Engineer: A histidine sits in a loop beside an arginine at the site we're considering, on a KTSC domain-containing protein from the Rhizobium/Agrobacterium group.

The target sequence is: MTEFALQLNGIWKTDLKSRVVRSVYYDEKSHLLAVELRHGKIRLYSEAPKDMVLALANHRAPGLFYELAPEGTFGKPLSRLRPKGASFLRRMKPLRGQRGILVSAAGVSG

The starting binder, a nanobody, is: EVQLVESGGGVVQPGGSLRLSCVASRIISRIKYMAWYRQTPGNQRDWLATIYLSGSTNYADSVKGRFTVSRDNAKNTVYLQMNSLRPEDTALYYCRDYDYFYWGQGTLVTVSS

Predicted complex (target, then binder):
């Protein structure tokens, strides 16, 4: 299991080896999740359970898991037009160009 | 390889209860994410409930309050306790793992008045 790497603004980012999902961004305090797809689309979720976000990030086939997971698995869809969604996008936007780093136990590697 | 075997299906009257089991073998040495689905003829499989390694659960609105999913990690088994059964719960019930996405072969539940 791979832990998220801490990034700017208290948001965790992990890059995935997937033909579908490029990266996952998670704010553990507010339970906000952004899933960045390879074609550039970003899906936002509120009330995202940490254990499901970690399951996605550490999955052997994250794209398939994301596509096949039951409705509500990663939280409630969140519109980028709502204040919370727009704010989260602004906070995670600087991280899109940066490499996500895996954090496991005390020994960090990236 | 992964094998999932559902059991516990049968015939029950409305208002009755059944407990389904899903036993995972071999490559899934520890169930991380398992879900229950059901299917009626001519329809897609409907998600019912998920249980995670942490013990956390999530339910479809149609079964919330009537169905309970639980796990026994020592037996590598996930259960679906079904209470207050209704005729519309009649279906073939499947479990599915979310590590390798295998399906079991299903166990039939019939609720008839």
């Amino acid at each position: 299991m791979t832990e998220f790497a801490l990034q700017l603004n208290g948001i965790w980012k992990t890059d995935l080896k997937s033909r579908v999902v490029r990266s996952v961004y998670y704010d553990e305090k507010s339970h906000l999740l952004a899933v960045e797809l390879r074609h550039g689309k970003i899906r936002l979720y509120s009330e995202a359970p940490k254990d499901m976000v970690l399951a996605l990030a550490n999955h052997r086939a994250p794209g398939l898991f994301y596509e096949l997971a039951p409705e509500g698995t990663f939280g409630k869809p969140l519109s980028r037009l709502r204040p919370k969604g727009a704010s989260f996008l602004r906070r995670m936007k600087p991280l899109r160009g940066q490499r996500g780093i895996l954090v496991s136990a005390a020994g960090v590697s990236g | 390889e992964v094998q999932l075997v559902e059991s516990g299906g049968g015939v029950v009257q409305p208002g009755g209860s059944l407990r389904l089991s899903c036993v995972a073998s071999r490559i899934i040495s520890r169930i991380k994410y398992m879900a229950w689905y059901r299917q009626t003829p001519g329809n897609q499989r409907d998600w019912l409930a998920t249980i995670y390694l942490s013990g956390s659960t999530n339910y479809a609105d149609s079964v919330k309050g009537r169905f309970t999913v639980s796990r026994d990690n020592a037996k590598n088994t996930v259960y679906l306790q079904m209470n207050s059964l209704r005729p519309e719960d009649t279906a073939l019930y499947y479990c599915r793992d979310y590590d390798y996405f295998y399906w079991g072969q299903g166990t039939l539940v019939t609720v008839s008045s």

Analyst: All structures and binding changes here come from computer prediction, with nothing measured at the bench. Numbering runs sequentially along each chain, not by an antibody scheme. Each variant is compared with its parent, the best design so far.

Engineer: Briefly: Y to V at position 33, and binding?

Analyst: No real effect is predicted, so the parent stays. Y33, in the binder's CDR1 loop, rests against the target's A55, which valine hardly reaches. The ring seems dispensable in this parent.

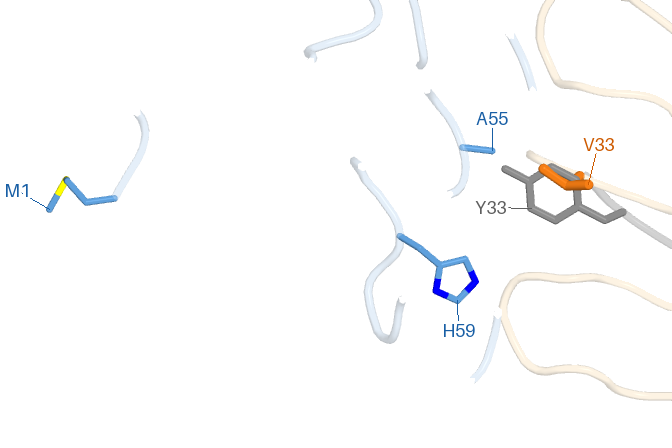
Y to V at position 33, with the old side chain gray, the new one orange, and target residues M1, A55 and H59 blue. Throughout, dashed lines are the polar contacts of just the one model drawn; only those that persist from model to model count as bonds in the text.

Engineer: How would you describe the impact of D to Y at position 99?

Analyst: Negative, by the prediction. D99 in CDR3 only grazes the target's H59 and R60, and with tyrosine the binder has no reliable placement. A bulky ring may fit poorly beside that loop.

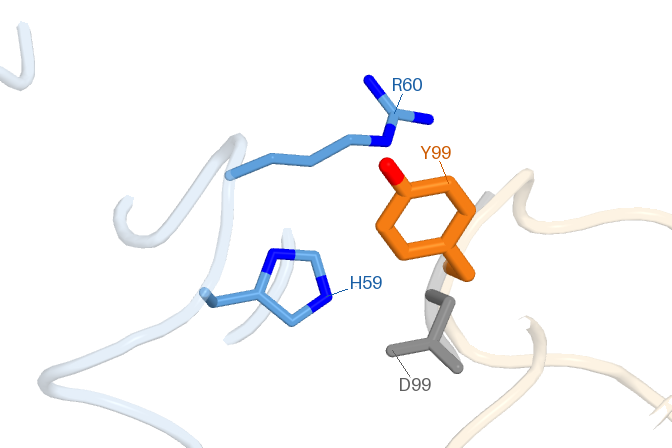
D to Y at position 99, with target residues H59 and R60.

Engineer: Is binding better after R to E at position 96 plus Y to F at position 98?

Analyst: No, it's predicted to be far worse. In the parent's CDR3, R96 brushes the target's L68, while Y98 makes a backbone hydrogen bond to the target's H59 and lies against F65, L68, A69 and P70. The variant's pose is uncertain, and I can't separate the charge reversal from the lost hydroxyl.

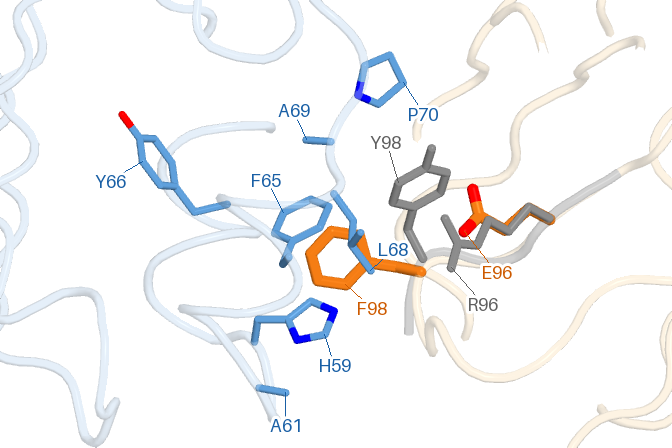
R to E at position 96 and Y to F at position 98, laid onto the parent's pose, with target residues including H59, F65, L68 and P70.

Engineer: In short, what does Y to K at position 98 do?

Analyst: It severely impairs predicted binding, leaving no dependable pose. Tyrosine faces the target's nonpolar F65, L68, A69 and P70, where lysine's charge is probably costly to bury.

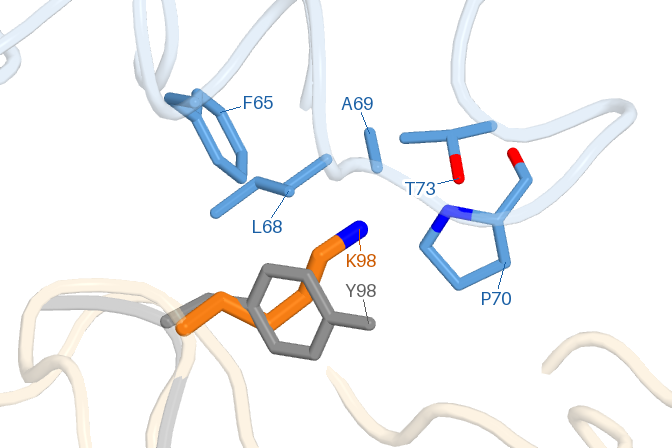
Y to K at position 98, laid onto the parent's pose, with target residues F65, L68, A69, P70 and T73.

Engineer: What's the impact of D to N at position 99?

Analyst: Negligible in the prediction, so aspartate stays. Asparagine leans on the target's R60 and makes a backbone hydrogen bond to it, where aspartate only skims it. The negative charge appears unnecessary in this parent.

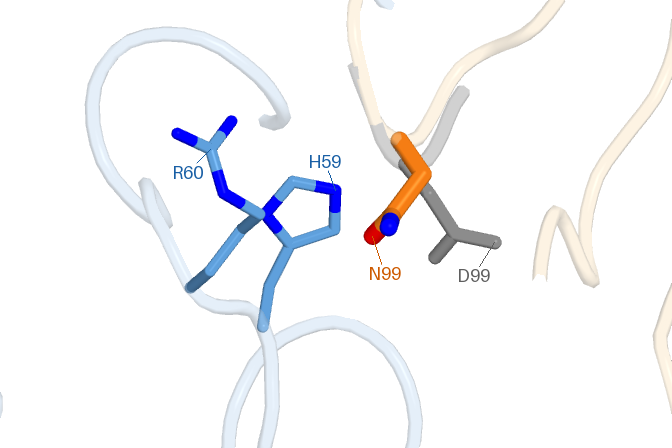
D to N at position 99, with target residues H59 and R60.

Engineer: Is binding better after Y to D at position 33, or not?

Analyst: Not. It's computed to be much worse. The parent's contact with the target's A55 gives way to an unsettled pose. Since valine is tolerated, the likely trouble is putting a charge against a nonpolar spot.

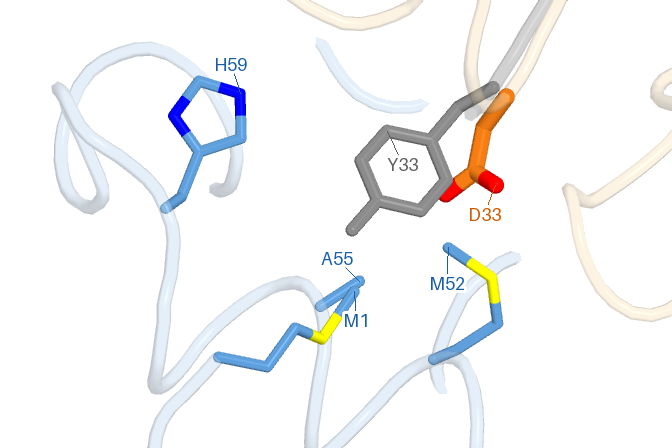
Y to D at position 33, laid onto the parent's pose, with target residues M52, A55 and H59.

Engineer: Briefly: Y to H at position 52 with R to Q at position 96?

Analyst: The pair sharply impairs modelled binding. Y52 in CDR2 sits against the target's M52, and the binder's R96 just reaches the target's L68. The variant can't be placed with confidence. Histidine may suit methionine less well, but either swap could be responsible.

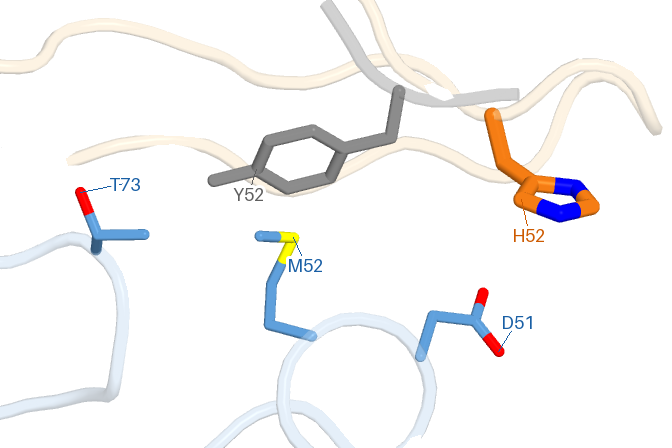
Y to H at position 52, with target residues D51, M52 and T73.

Engineer: How would you describe the impact of Y to L at position 98?

Analyst: Positive, the prediction says, and this becomes the parent. Leucine keeps the backbone hydrogen bond to the target's H59, though it doesn't reproduce the ring's packing here. The contacts don't explain the gain; perhaps a smaller nonpolar side chain is easier to accommodate.

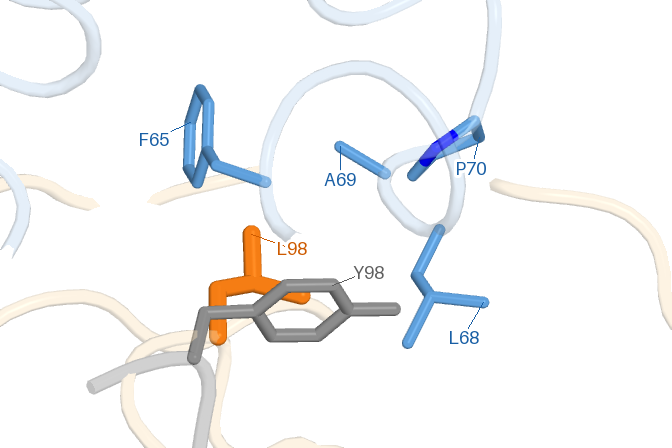
Y to L at position 98, with target residues F65, L68, A69 and P70.

Engineer: Is binding better after S to Y at position 54 and N to R at position 58?

Analyst: Yes, far better as predicted, and both CDR2 swaps carry forward. Serine hydrogen-bonds to the target's D51; tyrosine makes a backbone bond to it and packs against it too. Asparagine touches the target's P49 and bonds to the G72 backbone. Arginine keeps those contacts, reaches the target's G75, and adds a salt bridge with E47 and a bond to its backbone.

Nearby, the binder's T50 and Y52 gain hydrogen bonds to the target's T73, with Y52 also packing there. The whole loop seems better seated, though neither swap can take sole credit.

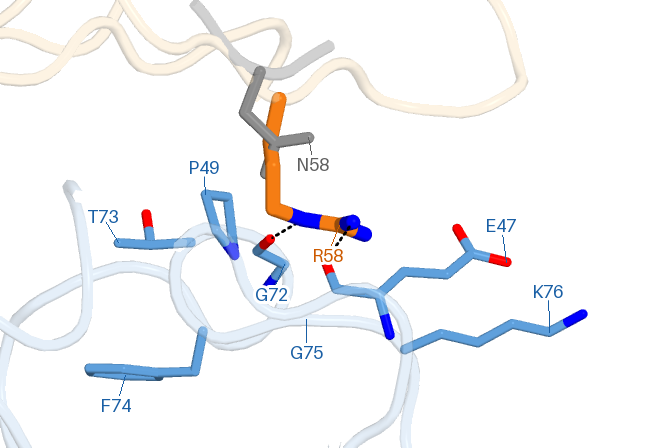
N to R at position 58, with target residues including E47, P49, G72, T73 and G75.

Engineer: In brief, K to M at position 32?

Analyst: It greatly impairs predicted binding. Neither side chain at this CDR1 position holds a lasting contact with the target, so the contacts offer no explanation.

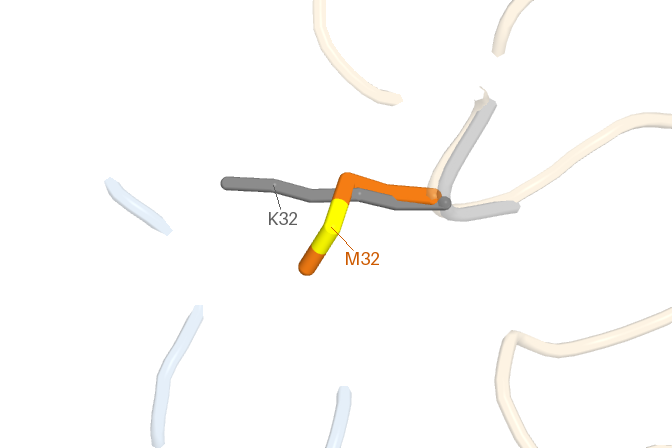
K to M at position 32, with no target residue near enough to draw.

Engineer: What impact does R to D at position 58 have?

Analyst: A strongly negative one, as modelled. Aspartate holds none of arginine's contacts and may be repelled by the target's E47. The binder's Y37, W47 and T50 also lose contacts with the target's P70, G72 and T73, respectively. New packing of the binder's F101 against the target's H59 doesn't compensate.

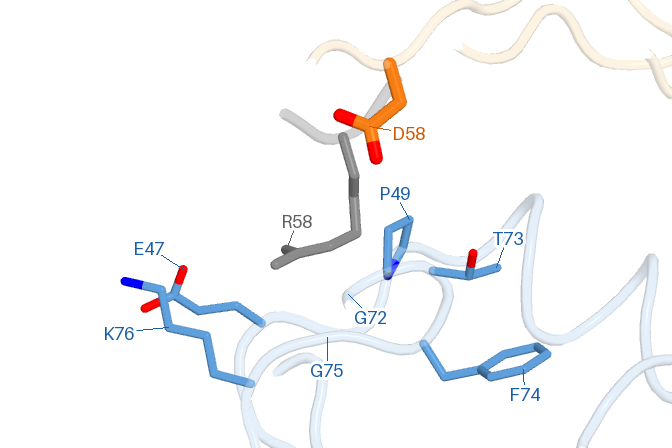
R to D at position 58, with target residues including E47, P49, G72 and G75.

Engineer: Does binding improve with R to K at position 30 and Y to N at position 54?

Analyst: No, it's expected to be far worse, with no trustworthy pose. R30 in CDR1 has no stable target contact, whereas the binder's Y54 lies against the target's D51. That makes the lost ring a suspect, but the swaps aren't separated.

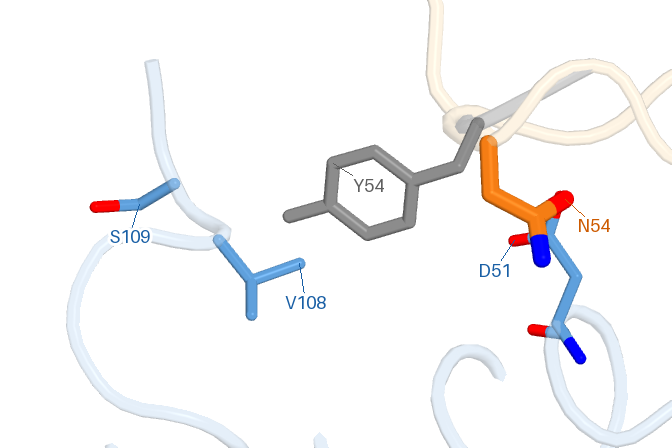
Y to N at position 54, laid onto the parent's pose, with target residues D51, V108 and S109.

Engineer: Briefly: Y to P at position 100, and binding?

Analyst: Heavily impaired, in the prediction. Y100 in CDR3 rests on the target's R60, and with proline the placement is uncertain. Aromatic rings pair well with arginine, and proline also restricts the backbone, so either change could matter.

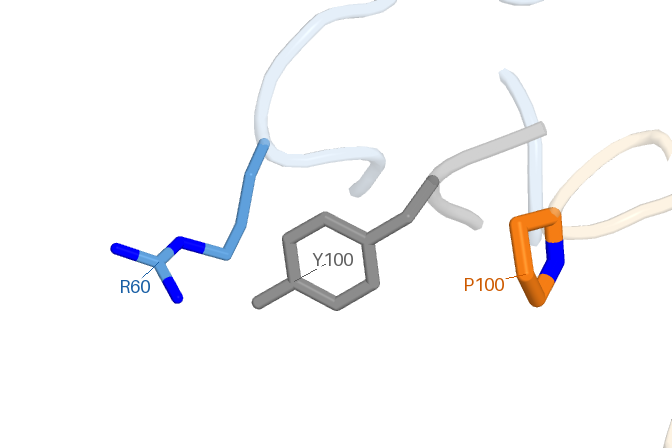
Y to P at position 100, with target residue R60.

Engineer: How would you describe Y to R at position 54 together with R to N at position 58?

Analyst: Very negative for computed binding. Position 54 leaves the target's D51 for V108. Asparagine keeps the bond to the target's G72 backbone but lacks the salt bridge and packing. The binder's T50 and Y52 let go of the target's T73, although its F101 picks up the target's H59. This suggests that CDR2's hold depends on one or both replaced residues.

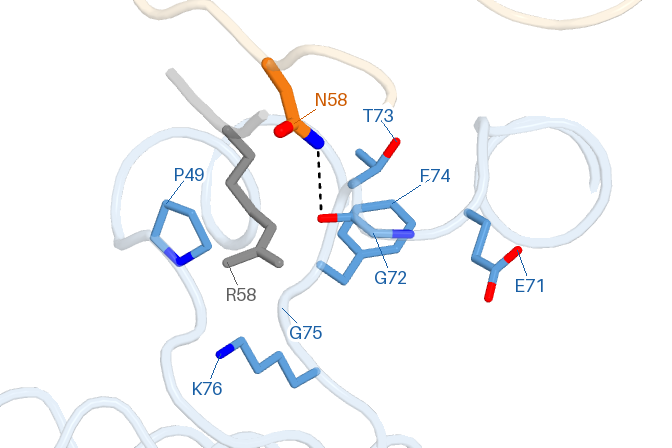
R to N at position 58, with target residues including P49, G72, T73 and G75.

Engineer: Is binding better after T to Q at position 50, or not?

Analyst: Not. It's predicted to be worse. Both side chains hydrogen-bond from CDR2 to the target's T73, but the surroundings shift. The binder's Y52 trades its bond to the target's T73 backbone for contact with A55, and the binder's R58 gains contacts at the target's E71 and G72. Framework residues Y37 and W47 lose their packing against the target's P70 and G72. The longer glutamine may nudge that face away.

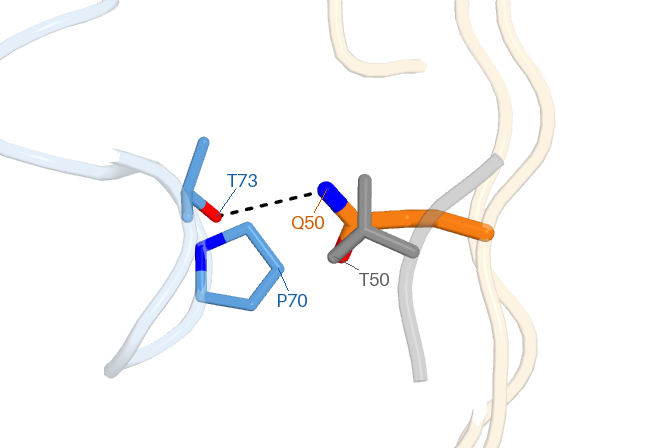
T to Q at position 50, with target residues P70 and T73.

Engineer: L to E at position 98?

Analyst: It badly impairs expected binding. In this parent, leucine bonds through its backbone to the target's H59 and nestles against F65 and P70. Glutamate yields no reliable pose. As with lysine, a charge seems unsuited to this nonpolar patch.

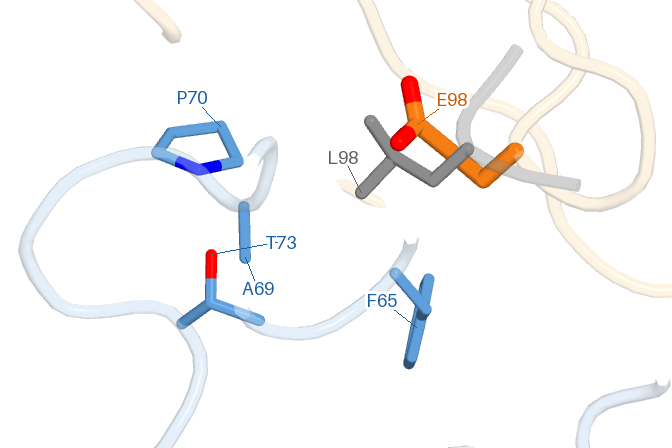
L to E at position 98, with target residues F65, A69, P70 and T73.

Engineer: What's the impact of Y to F at position 52?

Analyst: Positive, as predicted, and the swap is kept. The ring still lies against the target's D51, M52 and T73, without the hydrogen bond to the T73 backbone. The binder's T50 gains packing on that threonine, while its R58 loses the bond to the target's E47 backbone. The ring appears to be the useful part, and the hydroxyl may not repay the cost of leaving water.

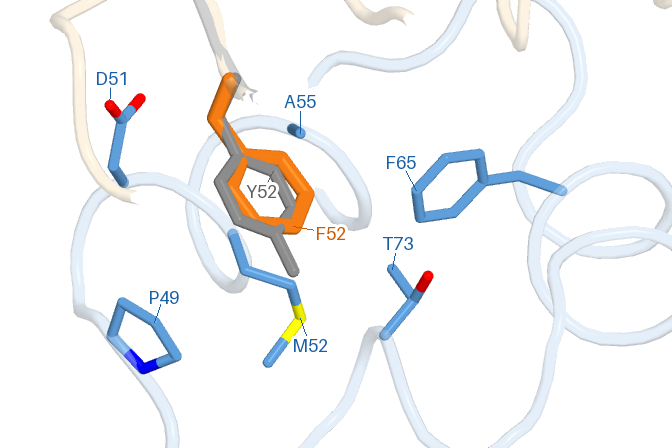
Y to F at position 52, with target residues including D51, M52 and T73.

Engineer: Which design comes out best overall?

Analyst: The one carrying F52, Y54, R58 and L98. It has a confidently modelled interface and is predicted to bind far better than the start.

Its sequence is: EVQLVESGGGVVQPGGSLRLSCVASRIISRIKYMAWYRQTPGNQRDWLATIFLYGSTRYADSVKGRFTVSRDNAKNTVYLQMNSLRPEDTALYYCRDLDYFYWGQGTLVTVSS

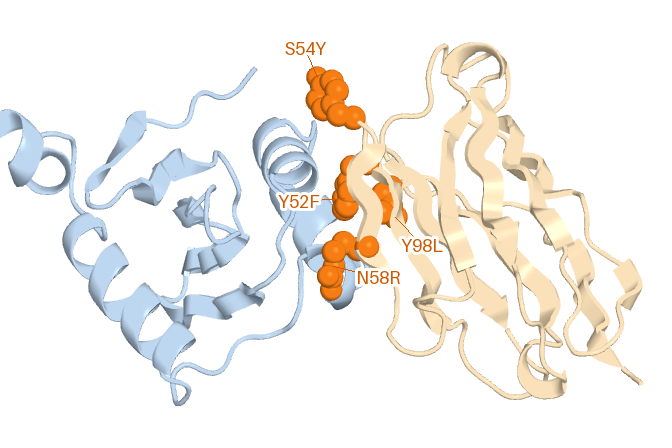
The whole final complex, with the target pale blue, the binder pale orange, and side chains that differ from the start as orange spheres.

Engineer: So what does this target want from a binder?

Analyst: In CDR2, the predictions favor arginine at 58 to pair with the target's E47, a compact threonine at 50 for its T73, and phenylalanine at 52 against its M52. Tyrosine at 54 suits the target's D51, though that evidence comes only from paired swaps.

In CDR3, they favor leucine at 98 by the target's F65, a small polar residue at 99, and tyrosine at 100 against the target's R60. The binder's F101 covers the target's L64, F65 and L68, and framework residues Y37 and W47 meet its P70, but no swap tests those positions.

The predictions argue against either charge at 98, aspartate at 33 or 58, extra bulk at 50 or 99, and proline at 100. They also prefer lysine to methionine at 32, even without a steady contact to account for it.